# An antibody Fv against a Methanoculleus DUF504 protein

The target is a DUF504 domain-containing protein from Methanoculleus.

Target sequence: MRTSHRLLLRLYHDPGYDFSRVEIEYVDRGAPGDRSTVQGDRVLALDAQYLEVDAGTHVASIPYHRVRRILYDGGTVWERGAPPAAGRGKPEGP

Starting Fv, with heavy (HC) and light (LC) chains each numbered sequentially: VH: QVQLQQPGAELVKPGASVKLSCKASGYTFDNQIIHWVKQRPGRGLEWIGRIATYNDRTAYNEKFKSKATLTVDKPSSTAYMALSSLTSADSAVYYCARVRERGDEWDMYWGQGTTLTVSS VL: QAVVTQESALTTSPGETVTLTCRSSTGAVTTSNGPNWVQEKPDHLFTGLIGGTSNRIPGVPARFSGSLIGDKAALTITGGQTEDEAIYFCALDYDTQWVFGGGTKLTVL

Co-folded model of the target and the binder:
Amino acid sequence: MRTSHRLLLRLYHDPGYDFSRVEIEYVDRGAPGDRSTVQGDRVLALDAQYLEVDAGTHVASIPYHRVRRILYDGGTVWERGAPPAAGRGKPEGP
Amino acid sequence: QVQLQQPGAELVKPGASVKLSCKASGYTFDNQIIHWVKQRPGRGLEWIGRIATYNDRTAYNEKFKSKATLTVDKPSSTAYMALSSLTSADSAVYYCARVRERGDEWDMYWGQGTTLTVSS
Amino acid sequence: QAVVTQESALTTSPGETVTLTCRSSTGAVTTSNGPNWVQEKPDHLFTGLIGGTSNRIPGVPARFSGSLIGDKAALTITGGQTEDEAIYFCALDYDTQWVFGGGTKLTVL
Repeated sequence: MRTSHRLLLRLYHDPGYDFSRVEIEYVDRGAPGDRSTVQGDRVLALDAQYLEVDAGTHVASIPYHRVRRILYDGGTVWERGAPPAAGRGKPEGP
Repeated sequence: QVQLQQPGAELVKPGASVKLSCKASGYTFDNQIIHWVKQRPGRGLEWIGRIATYNDRTAYNEKFKSKATLTVDKPSSTAYMALSSLTSADSAVYYCARVRERGDEWDMYWGQGTTLTVSS
Repeated sequence: QAVVTQESALTTSPGETVTLTCRSSTGAVTTSNGPNWVQEKPDHLFTGLIGGTSNRIPGVPARFSGSLIGDKAALTITGGQTEDEAIYFCALDYDTQWVFGGGTKLTVL
């Protein structure tokens, strides 16, 4: 399981988090900067292979390897390729 | 293969209501967005609204907010559009359609349309 | 309300390349507008051609391609055929809404 998928499951299922405060940035070829962002209240499902989202006029099934950054309340809590905090740094988001 | 099945025709009287159906077959109905579109001769295509089958979330063209109501019945894999207070201006062909992106693949399906005739 | 504009009619010949365009009254068309292209043939037969700007729907002939050209969405038919005579609609996405162009009647002579 990818670390982005595991974090999203935690944010979705842990009652200490409000998933509507999540933002997910992903690779979207052809979009400005080849990136798009979706709000957590547009997430329909966290399936084994795909993040399922309401993209407005259609459903988009986004493979987890395309997720680049996850934000909570506007603060980055996960980013692809970012080094982990020095061993046991501060917790991600709330 | 995914198909969106619509009845071919409906005949109703002015002032009545009608509920048009759009039955999905050949694939799963969950996590879809179903659009409804009106076509009259010489007037092109008008978008009416759409509904997400997962959570029933709707969006409507302002022109149709008081005319159309979109619902889904998940057990039957059917989307519905109810049209109220029918007049001759509601006589048209009505389509359902869906678009889905899965990875790099895109699918788009249109129903064959229901011809609605509002006549005394 | 956004207005989406297409050529009302175009004429081409078998084997020639033709490009149909789709313009937004709100500004340049981008991939955020998800330009979608649909073909209508007689007896209200609608076939999706292109989704999300340039993504050919499975089963659509390779002669159909979608792109952005300048400020417009474009559908290009490379080496058009007589069976391509049809009405072509574009739909632009504005958040949750589709707005259709008026359609382009393509005649192949």

All structures and binding effects here come from computation, not experiment.

## The heavy-chain loops and the target's central strand

The first mutant, HC Q32S, E101Y and G103L, is predicted to destabilize the complex. HC Y101 keeps the backbone hydrogen bonds to target V59 and S61 and removes a negative charge near target D28, but loses the hydrogen bond to target H58. HC L103 gives up glycine's backbone bond to S61, perhaps because a side chain restricts the loop. HC position 32 only grazes V59 either way. The starting design remains the reference.

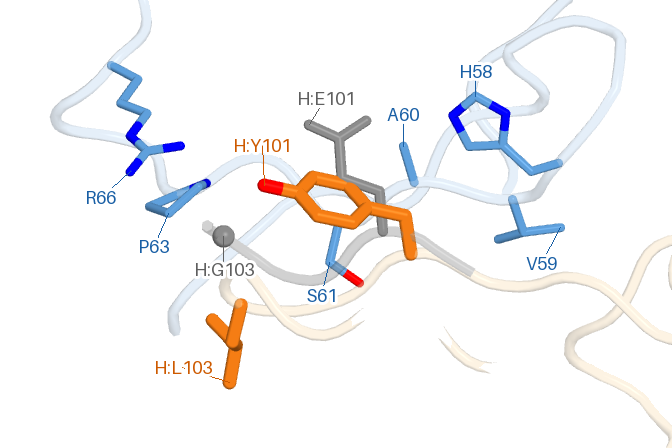
HC E101Y and G103L near target H58, V59, A60 and S61, with old side chains gray, new ones orange and target residues blue. These views use one predicted model apiece and draw its polar contacts as dashes; the description keeps to bonds found in a majority of the models.

Combining HC H35Y, R102D and G103L is predicted to be severely damaging, and no reliable pose emerges. In the reference, HC H35 hydrogen-bonds to the backbone of target T57, while HC R102 lies against target Y50 and S61. Tyrosine may be too long for the first role, and aspartate too short for the second.

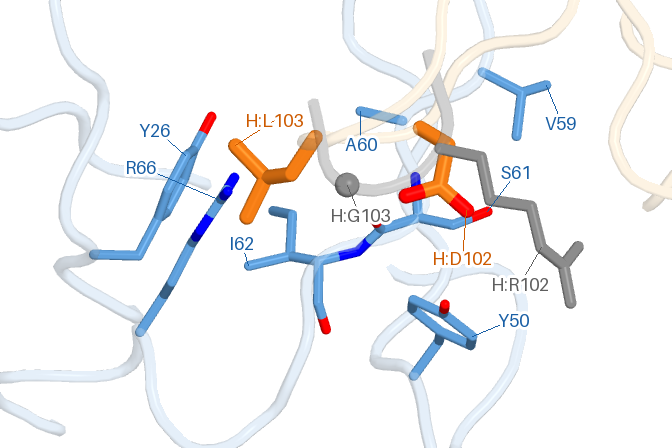
HC G103L and R102D, overlaid on the reference pose, near target Y50, A60 and S61.

With HC Y54H, HC R102Y and LC D93E, the Fv is far less likely to bind, by the model. HC H54 adds a hydrogen bond to the backbone of target L44, LC E93 retains the bond to target T57, and HC Y102 largely withdraws from target Y50 and S61. These modest changes do not explain so large a setback.

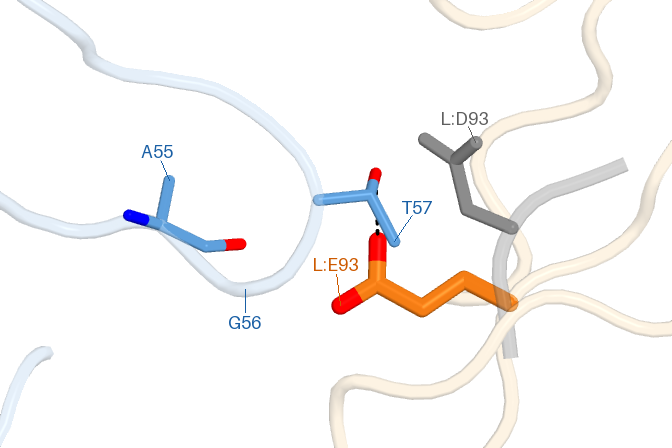
LC D93E beside target A55, G56 and T57.

HC I33T, G103H and D104R with LC D93K are predicted to destabilize the complex greatly, leaving the pose uncertain. HC I33 normally rests on target D54, T57, H58 and V59, a surface that threonine would probably cover less well. HC D104R replaces the salt-bridge partner of target R66 with a like charge.

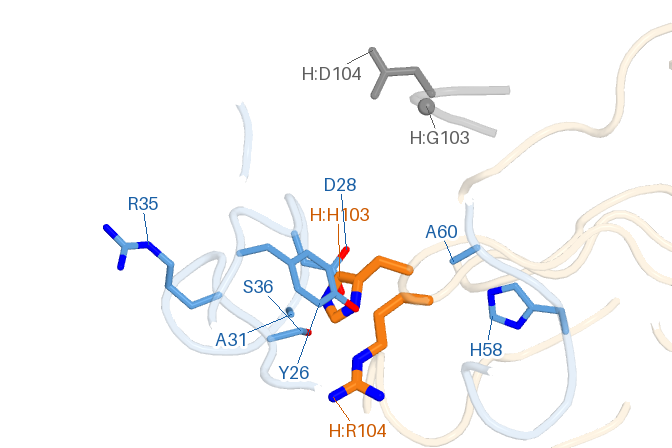
HC G103H and D104R, overlaid on the reference pose, near target D28, R35, H58 and A60.

## The charged flanks and the light-chain edge

The mutant carrying HC I33L, R50G and Y54Q with LC D95T is much less likely to bind, by the model, and has no dependable pose. It removes the salt bridges from HC R50 to target D54 and from LC D95 to target R42, and alters side chains covering target V59 and L44. The lost charge pairing is a plausible cause, though not an isolated one.

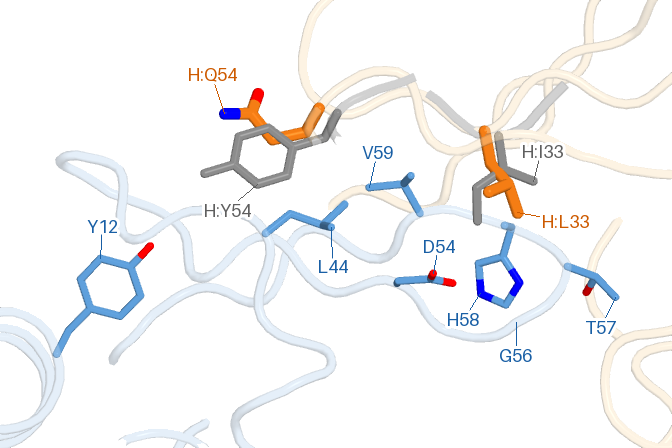
HC I33L and Y54Q near target L44, D54, T57 and V59.

HC N31D and I33T together with LC T31Q are predicted to be highly damaging, again without a settled pose. HC D31 would bring negative charge toward an acidic face of the target, and HC I33 again shrinks. Glutamine may also be too long to reproduce the hydrogen bonds from LC T31 to the backbone of target G30 and A31.

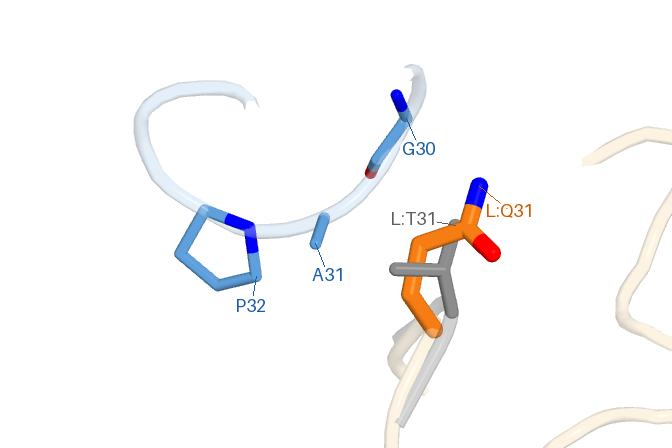
LC T31Q, overlaid on the reference pose, beside target G30, A31 and P32.

An all-HC set, I33P, Y54W, R100L and D104Y, is predicted to destabilize the complex severely, and its placement is unclear. Neither HC L100 nor HC Y104 can maintain the salt bridges to target E52 and R66, respectively, and proline may distort the strand at HC position 33.

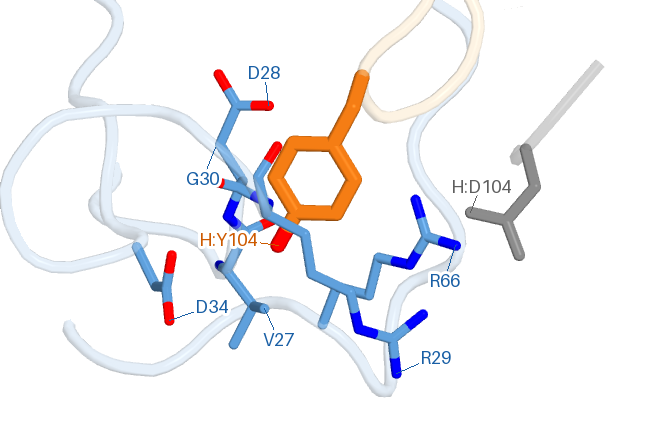
HC D104Y, overlaid on the reference pose, near target D28, R29 and R66.

HC R100G with LC D95L and T96R makes the Fv far less likely to bind, by the model, which finds no convincing pose. The partners of target E52 and R42 both disappear. LC position 96, which sits against target G56, also gains a positive charge that R42 could repel.

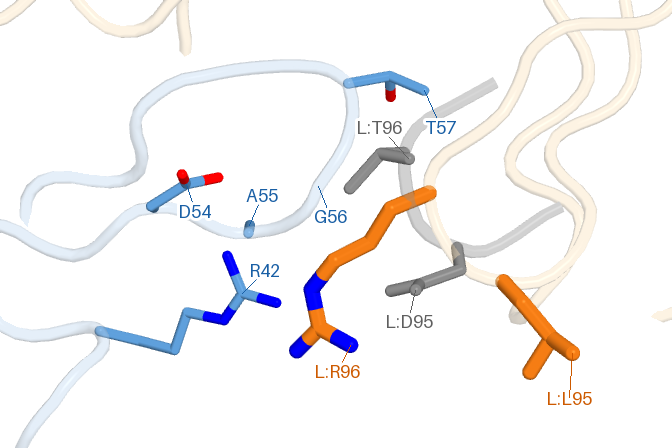
LC T96R and D95L near target R42, D54 and G56.

HC Y54H with LC D93A and T96E is predicted to be advantageous, and this mutant becomes the reference. LC E96 stays against target G56 and forms a salt bridge to R42, despite approaching the acidic D54. LC A93 still touches target T57 without hydrogen-bonding to it, and HC H54 still covers target L44. New hydrogen bonds also join HC V99 and LC T30 to the target backbone at V59 and G30, so the benefit may reflect a wider resettling.

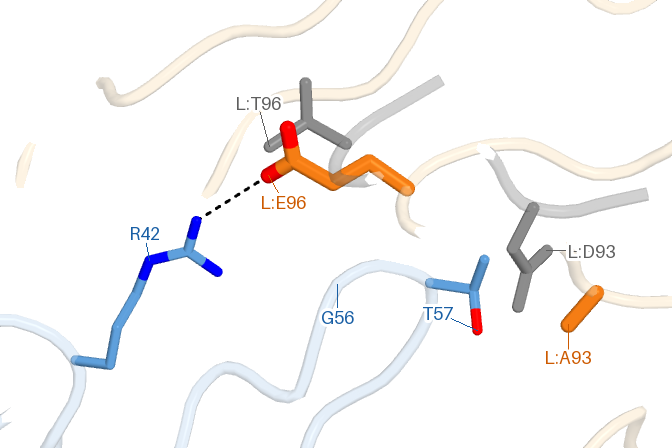
LC T96E and D93A beside target R42, G56 and T57.

## HC position 31 and the CDR-H3 loop

The single substitution HC N31R is predicted to stabilize the complex and is carried forward. Asparagine merely leans on target L44, whereas arginine extends along A45 to form salt bridges with D47 and E52. With nothing else changed, the gain belongs to this residue, probably because its long, cationic side chain reaches both carboxylates.

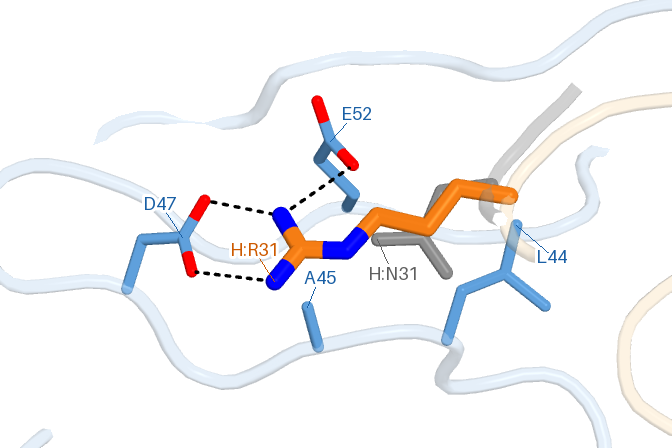
HC N31R with target L44, A45, D47 and E52.

Changing HC R31H, R50S and R100K along with LC E96N is predicted to be very damaging. HC H31 hydrogen-bonds to target L44 and E52 but makes no salt bridge. HC S50 loses target D54, which turns to HC R57, and LC N96 loses target R42. HC K100 still pairs with E52 but leaves target V59. Neutral hydrogen bonds seem a poor replacement for so much charge pairing.

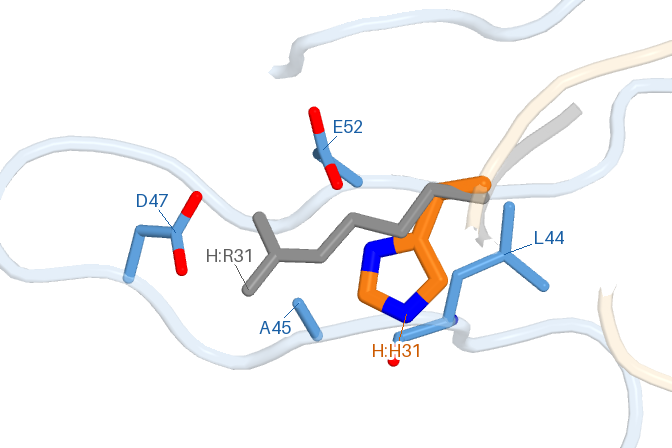
HC R31H with target L44, A45, D47 and E52.

On its own, HC R102Y is predicted to be tolerated, with no clear gain, so the reference keeps arginine. Both side chains lie against target Y50 and S61, suggesting that this position needs surface more than charge. Since HC Y54H is already in the reference, LC D93E becomes the likeliest culprit in the third mutant, although the backgrounds differ.

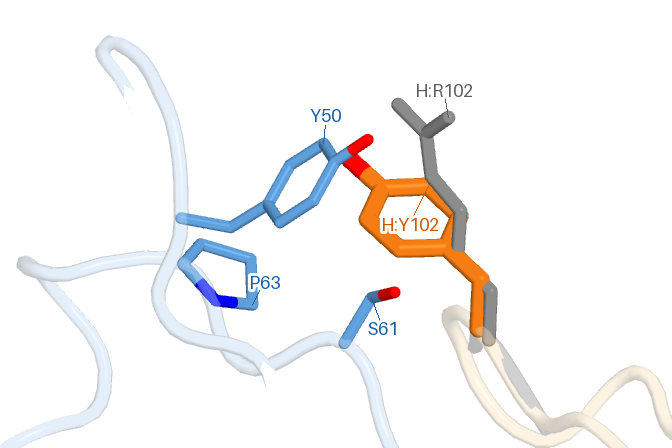
HC R102Y against target Y50, S61 and P63.

## The target surface from E52 to S61

HC Y27M, I33Y and E101D with LC D95N leave the Fv less likely to bind, by the model. HC Y33 spreads across target G56 to V59 and hydrogen-bonds to D54, but HC R50 loses its salt bridge to that aspartate. HC D101 shifts from target H58 to A60, while LC N95 drops the backbone bond that LC D95 now makes with target T57. HC M27 gives up only a faint contact. The larger ring may disturb more than it adds.

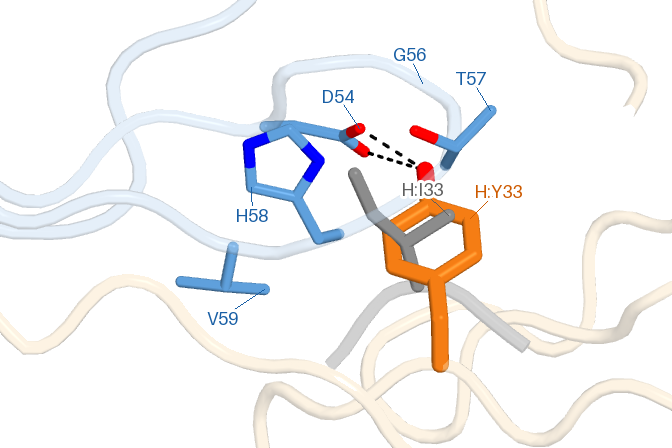
HC I33Y over target D54, G56, T57, H58 and V59.

The combination of HC Y27W, HC R100F and LC A93K is predicted to destabilize the complex. HC F100 still covers target V59 but cannot pair with E52, and the backbone bond from HC V99 to V59 disappears. LC K93 gains a hydrogen bond to the backbone of target A55, evidently too little compensation. HC W27 makes no lasting contact.

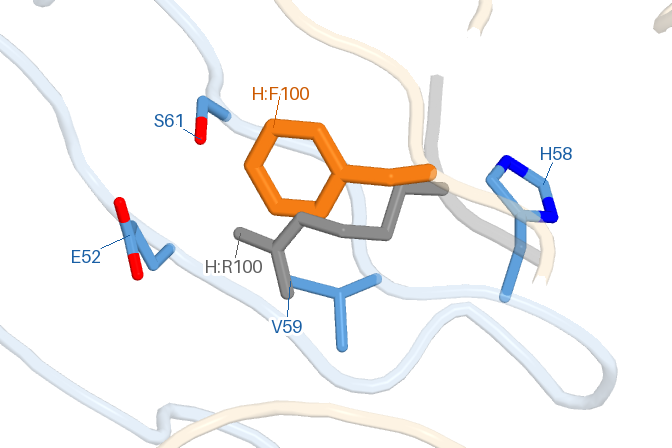
HC R100F near target E52, H58, V59 and S61.

For HC R31E, R50S and R100Q with LC Y94R, the predicted damage is large. HC E31 puts negative charge beside target D47, HC S50 loses target D54, and HC Q100 hydrogen-bonds to target S61 but no longer pairs with E52. LC position 94 remains marginal. Stripping arginines from this acidic face probably accounts for the result.

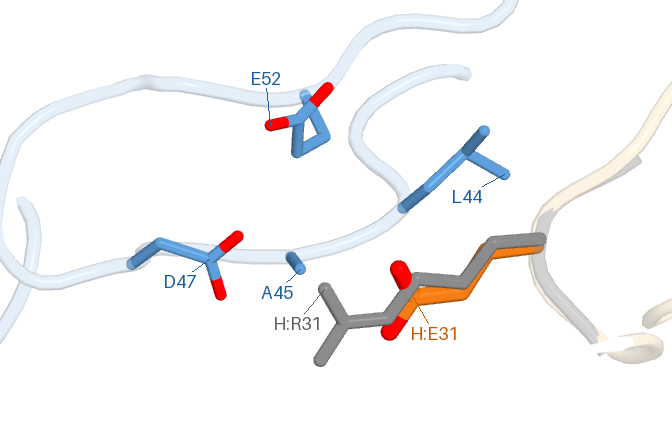
HC R31E with target L44, A45, D47 and E52.

A mutant with HC R31Y, I33Y and N55K plus LC T31H is much less likely to bind, by the model. HC Y31 lies on target A45 and E52 without arginine's salt bridges, and HC Y33 again hydrogen-bonds to target D54. HC K55 reaches target L44, while LC H31 trades a hydrogen bond to the backbone of target R29 for contact with G30 and A31. HC V99 also loses its bond to target V59. Added bulk apparently cannot replace these polar interactions.

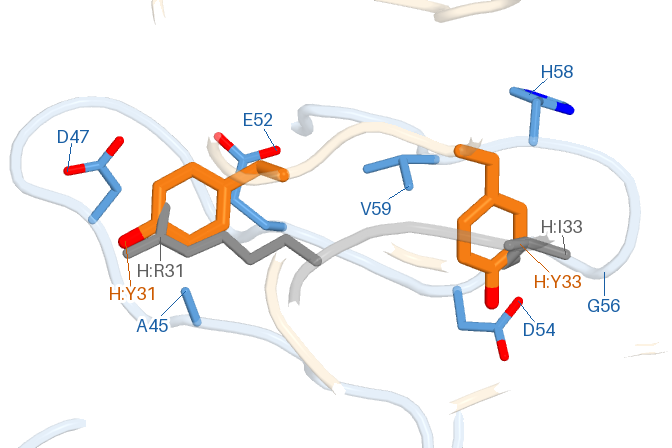
HC I33Y and R31Y near target A45, D47, E52, D54 and V59.

HC A52N, V99L and E101K with LC W98L are predicted to stabilize the complex, giving a new reference. HC K101 forms a salt bridge with target D28 while preserving the backbone bonds to V59 and S61. HC N52 hydrogen-bonds to target D54, which alanine only brushed. HC L99 extends from target H58 onto T57, and the smaller LC L98 still touches T57 but loses its hydrogen bond. The charge reversal is an appealing explanation, but the credit cannot be divided.

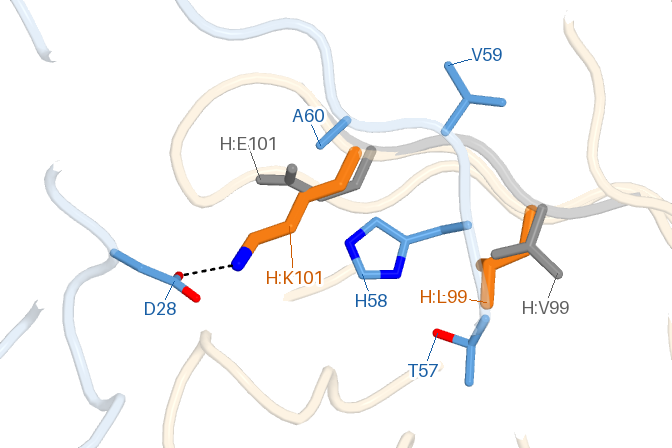
HC E101K and V99L near target D28, T57, H58 and V59.

LC E96A alone is predicted to be tolerated, changing little, and the reference keeps glutamate. Alanine retains the contact with target G56 but not the salt bridge to R42. That bridge therefore seems dispensable here, a caution against crediting it with the earlier gain.

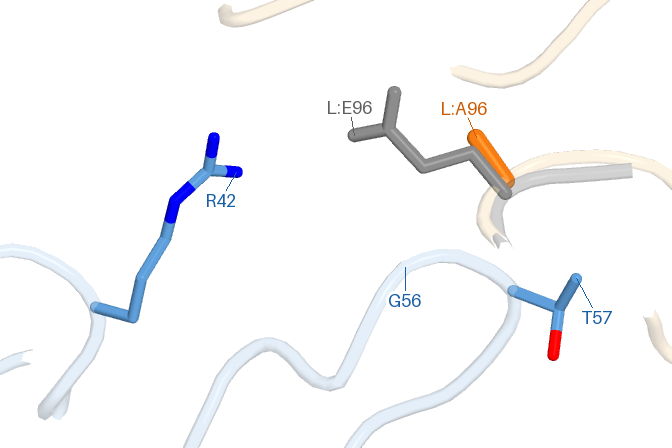
LC E96A beside target R42, G56 and T57.

## What the target asks of a binder

The best design carries HC N31R, A52N, Y54H, V99L and E101K with LC D93A, T96E and W98L. It has a confidently modelled interface and is far more likely to bind than the starting Fv, by the model.

Final sequences: VH: QVQLQQPGAELVKPGASVKLSCKASGYTFDRQIIHWVKQRPGRGLEWIGRINTHNDRTAYNEKFKSKATLTVDKPSSTAYMALSSLTSADSAVYYCARLRKRGDEWDMYWGQGTTLTVSS VL: QAVVTQESALTTSPGETVTLTCRSSTGAVTTSNGPNWVQEKPDHLFTGLIGGTSNRIPGVPARFSGSLIGDKAALTITGGQTEDEAIYFCALAYDEQLVFGGGTKLTVL

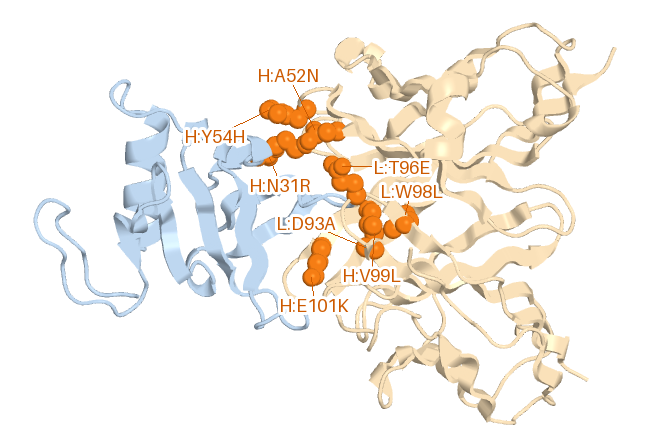
The final complex, with the target pale blue, the Fv pale orange and side chains that differ from the start as orange spheres.

The predictions favor positive charge facing the target's acids: HC R31 at D47 and E52, HC R100 at E52, HC R50 at D54 and HC K101 at D28. Only HC R31 is supported by a single substitution. The target's R29 and R66 are met by an acid, HC D104.

In the center, the favored design pairs the backbone of HC positions 99 and 101 with target V59 and S61. Aliphatic HC I33, HC L99 and LC L98, with small LC A93, cover the stretch from T57 to V59, while HC H35 and N52 hydrogen-bond to target T57 and D54. Short polar residues at LC 30 to 32 meet the target's R29 to A31 loop. HC position 102 accepts arginine or tyrosine, and LC position 96 glutamate or alanine.

The predictions disfavor removing the arginines at HC 31, 50 and 100, placing an acid at HC 31, replacing HC I33, G103 or D104, and putting long side chains at LC 93, although these warnings all come from mutants with several substitutions.